The target is the J domain of the chaperone DnaJ from Jannaschia sp.: DYYEVLGVSKGASADEIKKGFRTKAKELHPDRNADNPEAESQFKEANEAYDVLKDADKKAAYDRFG

The starting binder is an antibody Fv: VH: QVQLVQSGAEVKKPGSSVKVSCKASGYTFTNRYMSWVRQAPGQGLEWIGGINPKSGNTNYNAKFQGRVTITVDKSTTTAYMELSSLRSEDTAVYFCARKLWESGPDALDVWGQGTTVTVSS VL: DIQMTQSPSSLSASVGDRVTITCKASQSIKNYLAWYQQKPGKAPKFLIYAAVVLHSGVPDRFSGSGSGTDFTLTISSLQPEDFATYFCQQYYSSPLTFGQGTKLEIK

The site is largely helical. VL covers Phe21, Arg22 and Asn47, while VH meets Pro30, Asp31 and Glu40, and both reach Phe43. Numbering is sequential along each chain, and residues without a VH or VL prefix are the target's. All structures and binding effects are computed rather than measured, and may be mistaken. Each candidate is compared with the parent, the best design so far.

The first candidate is VH W101Y/VL K30G. In the parent, VH Trp101 lies against Pro30, Ala39, Glu40 and Phe43, and VL Lys30 against Asp51. The variant is predicted to bind much worse. No reliable pose emerges. Losing the lysine beside acidic Asp51 may contribute, but neither edit is isolated.

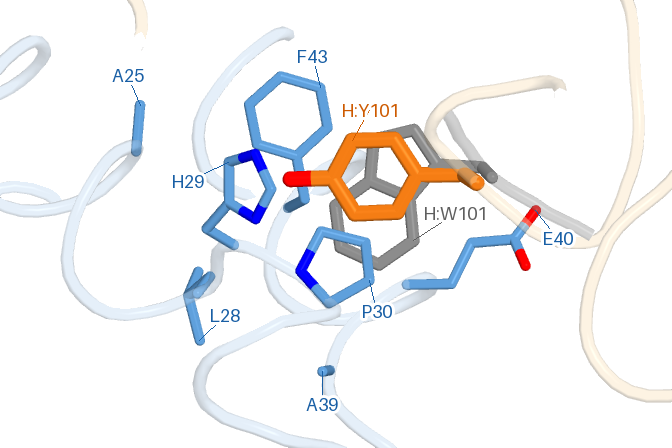
VH W101Y near Pro30, Glu40 and Phe43, with the old side chain gray, the new one orange and target residues blue. Throughout, dashed lines are the polar contacts of just the one model drawn; the text counts only contacts that most of the models share.

VH S103G/VL Y32M replaces a serine hydrogen-bonded to Glu40 and Lys44 and a tyrosine hydrogen-bonded to Asn47. Predicted affinity is far lower than the parent's. The binder cannot be placed with confidence, possibly because two interface hydroxyls disappear together.

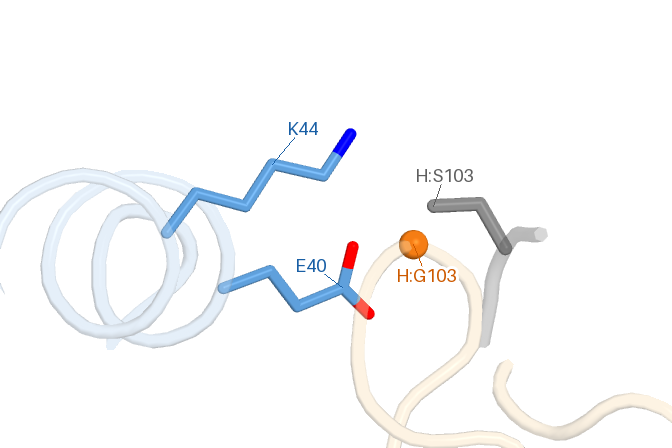
VH S103G beside Glu40 and Lys44.

VL V52T/S56G changes a valine resting on Lys18, Phe21 and Arg22, and a serine without steady contact. The pair severely compromises computed affinity. The pose is uncertain, but threonine's hydroxyl may suit the nonpolar surface around Phe21 less than valine's methyl does.

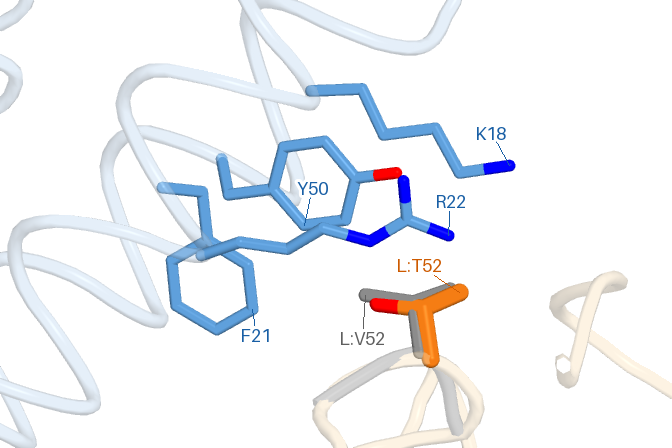
VL V52T, overlaid on the parent's pose, with Lys18, Phe21, Arg22 and Tyr50.

VH W101Y/VL A51L alters the tryptophan on Pro30 and Phe43 and an alanine with no stable partner. With these edits, binding is expected to rise, and both are carried forward. VH Tyr101 keeps most of the ring contacts and hydrogen-bonds to the Leu28 backbone. VL Leu51 grazes Lys54, which trades contact with VL Ser67 for a bond to the VL Gly66 backbone. Either new bond could help.

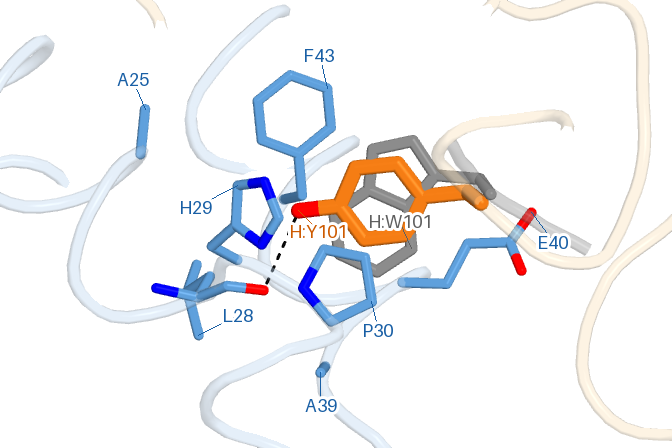
VH W101Y with Leu28, Pro30, Glu40 and Phe43.

VH R32H/VL A50I replaces an arginine that touches Pro30 and salt-bridges Asp31, and an alanine against Phe21 and Phe43. The combination is predicted to be highly detrimental to binding. No dependable pose results. The shorter, mostly neutral histidine probably forfeits the salt bridge, and isoleucine may crowd the rings.

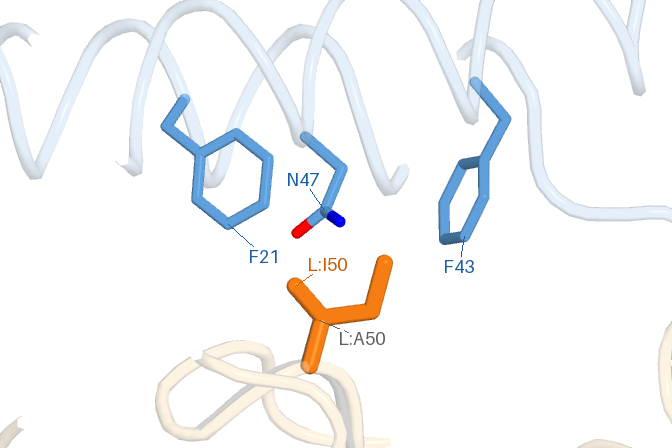
VL A50I among Phe21, Phe43 and Asn47.

VH E102S/VL H55N changes a glutamate whose backbone bonds to Glu40, bringing two acids close, and a histidine that brushes His29. The variant is modelled as an improved binder and becomes the parent. VH Ser102 keeps the backbone bond and adds another hydrogen bond to Glu40, while VL Asn55 makes no lasting contact. Relief of charge repulsion is a plausible cause.

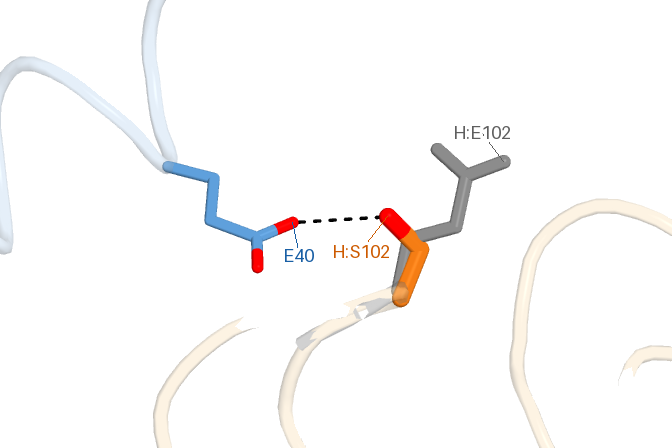
VH E102S beside Glu40.

VH Y101T/VL A50S edits the tyrosine spanning Leu28, Pro30, Glu40 and Phe43, and the alanine on Phe21. This candidate is predicted to bind worse. VH Thr101 hydrogen-bonds to Glu40 and VL Ser50 to Asn47, but the threonine reaches neither Leu28 nor Pro30. The new bonds apparently do not make up for the ring.

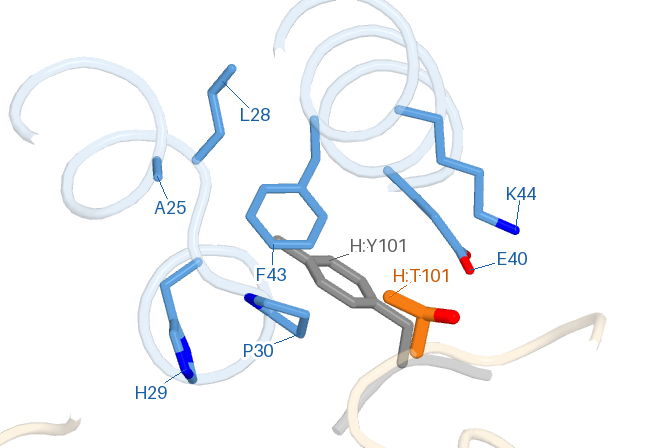
VH Y101T with Leu28, Pro30, Glu40 and Phe43.

VL K30R/V53Y replaces the lysine on Asp51 and a valine nestled among Phe21, Arg22, Ala25 and Lys26. Computed affinity is far below the parent's. The model settles on no trustworthy pose. Tyrosine may be too bulky for the valine's place against the helix.

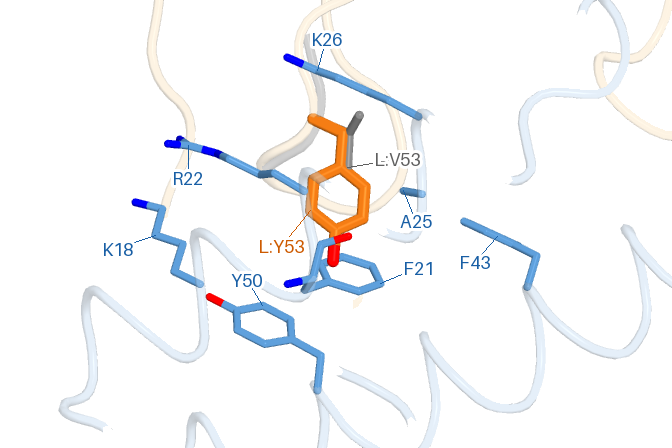
VL V53Y, overlaid on the parent's pose, with Phe21, Arg22, Ala25 and Lys26.

VH S55N/K99G changes residues in CDR-H2 and CDR-H3, neither in steady contact with the target. The pair boosts predicted affinity and is kept. Neither new residue engages the target. VH Tyr101 gains Ala39, while VH Arg98 loses its Asp31 salt bridge and VH Leu100 leaves His29 and Pro30. These contacts do not explain the gain, although glycine may let CDR-H3 settle differently.

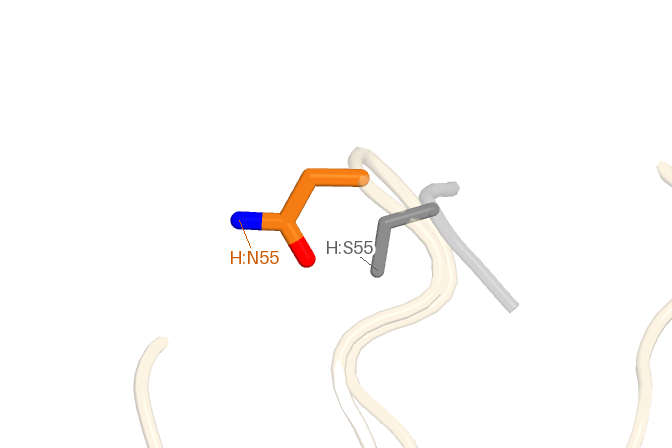
VH S55N, with no target residue near enough to draw.

VL K30R/V53F returns to the lysine on Asp51 and the valine among Phe21, Arg22, Ala25 and Lys26. With these edits, binding is expected to fall sharply. VL Arg30 still meets Asp51, but VL Phe53 loses Phe21 and Arg22, and VL Val52 no longer rests on Arg22. An aromatic ring seems to fit poorly here, though both rings tried were paired with VL K30R, which may share the blame.

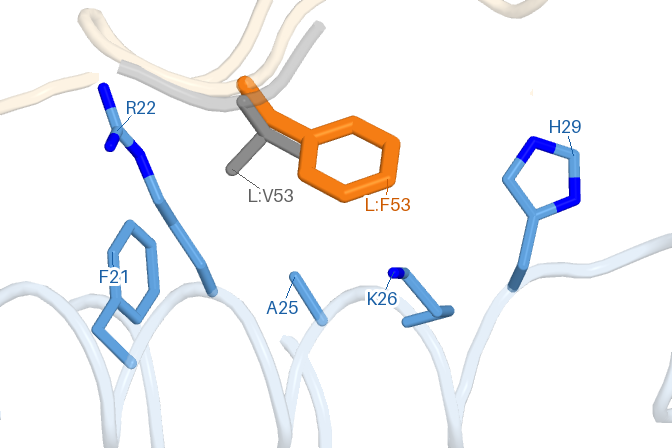
VL V53F with Phe21, Arg22, Ala25 and Lys26.

VH S103H/VL A50Y enlarges a serine bonded to Glu40 through backbone and side chain, and the alanine on Phe21. The edits are predicted to be very harmful to binding. VL Tyr50 reaches Phe21, Phe43 and Asn47, but VH His103 lacks the backbone bond and VL Asn31 leaves Asp51. Added bulk may displace neighboring contacts.

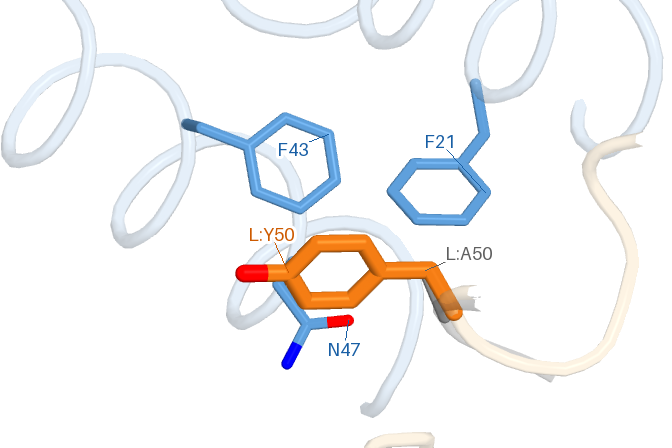
VL A50Y among Phe21, Phe43 and Asn47.

VL N31M/L51Y replaces an asparagine that hydrogen-bonds to Asn47 and Lys54 and touches Asp51, along with the leucine grazing Lys54. The variant is modelled as a badly compromised binder. VL Tyr51 gains Tyr50 and a bond to Lys54, while VL Met31 merely rests on Asn47 and Asp51. Losing the amide's hydrogen bonds is a likely cost.

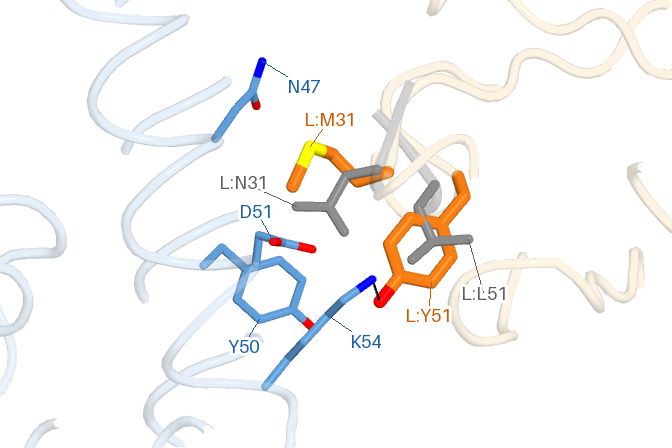
VL N31M/L51Y with Asn47, Tyr50, Asp51 and Lys54.

VH Y101K/VL L51Y changes the same leucine and the tyrosine contacting Leu28, Pro30, Ala39, Glu40 and Phe43. This candidate is predicted to bind far worse. VL Tyr51 again meets Tyr50 and Lys54, but VH Lys101 retains only Glu40. A complementary charge seems a poor substitute for the ring, although VL L51Y may also hurt.

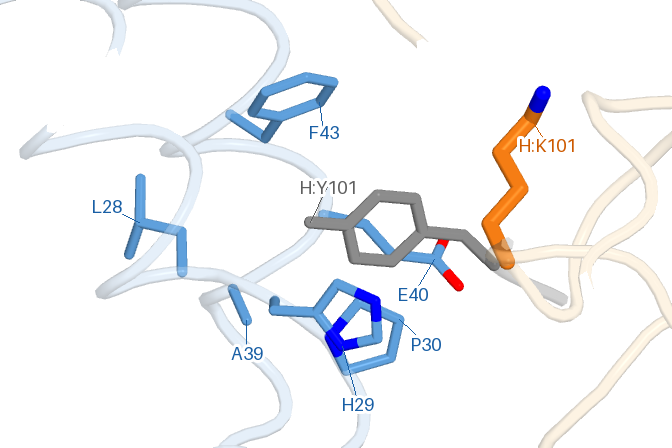
VH Y101K with Leu28, Pro30, Ala39, Glu40 and Phe43.

VH N31I/VL A50N alters an asparagine just within reach of Ala34 and the alanine on Phe21. Modelled affinity is much lower than the parent's. VH Ile31 settles on Ala34 and VL Asn50 adds Phe43, yet VH Ser103 and VL Asn31 each lose a hydrogen bond, and VL Val53 leaves Phe21. A larger, polar group between the phenylalanines may disturb the fit.

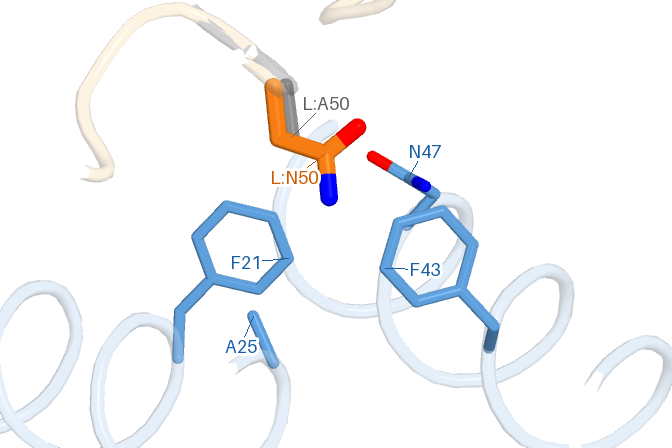
VL A50N with Phe21, Ala25, Phe43 and Asn47.

VH S102N/VL L51S edits a serine that now only skims Glu40 and the leucine near Lys54. The pair reduces predicted affinity. VH Asn102 stays marginal, VL Ser51 has no steady partner, and VL Asn31 loses its contacts with Asp51, Lys54 and the Asn47 backbone. The leucine may therefore support that network indirectly.

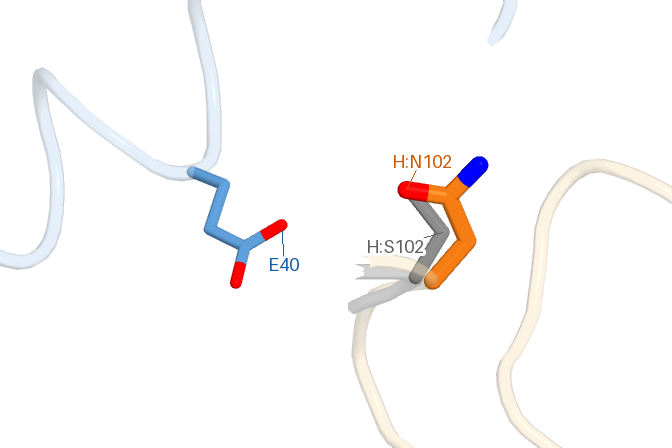
VH S102N beside Glu40.

VH Y101I/S103Y replaces the tyrosine bridging Leu28, Pro30 and Phe43 and the serine bonded to Glu40. With both applied, binding is expected to drop steeply. VH Ile101 scarcely reaches Glu40, and VH Tyr103 leans on it without hydrogen bonds. A new salt bridge from VH Lys54 to Asp35 apparently cannot offset these losses.

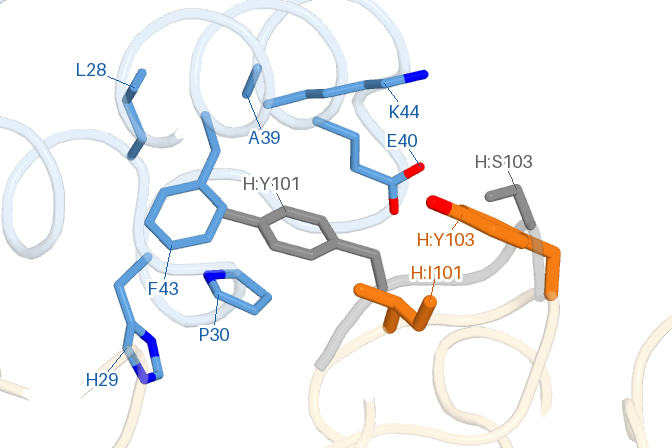
VH Y101I/S103Y with Leu28, Pro30, Glu40, Phe43 and Lys44.

The best design carries VH S55N/K99G/W101Y/E102S and VL A51L/H55N, and is predicted to bind far better than the start: VH: QVQLVQSGAEVKKPGSSVKVSCKASGYTFTNRYMSWVRQAPGQGLEWIGGINPKNGNTNYNAKFQGRVTITVDKSTTTAYMELSSLRSEDTAVYFCARGLYSSGPDALDVWGQGTTVTVSS VL: DIQMTQSPSSLSASVGDRVTITCKASQSIKNYLAWYQQKPGKAPKFLIYALVVLNSGVPDRFSGSGSGTDFTLTISSLQPEDFATYFCQQYYSSPLTFGQGTKLEIK

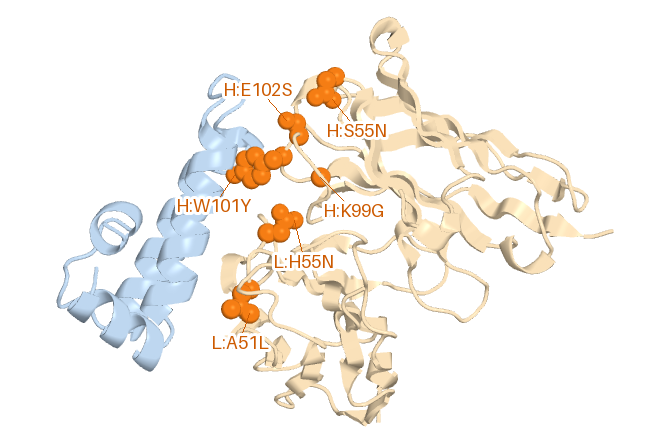
The final complex, with the target pale blue, the binder pale orange and side chains that differ from the start as orange spheres.

Because every edit came paired, preferences at single positions remain inferences. In VH, the predictions favor a tyrosine at 101 that covers Pro30 and Phe43 and bonds to the Leu28 backbone, small uncharged serines at 102 and 103 beside Glu40, and an arginine at 32 opposite Asp31. Glycine at VH 99 and asparagine at VH 55 are favored together without touching the target.

In VL, they favor alanine at 50 and valines at 52 and 53, all compact and nonpolar, around Phe21. Along Asn47, Asp51 and Lys54, they favor a hydrogen-bonding VL Asn31, flanked by VL Lys30 and VL Tyr32, with VL Leu51 nearby. They argue against an acid beside Glu40, a non-aromatic residue at VH 101, bulk at VH 103, and larger or more polar groups against Phe21, even where these add contacts.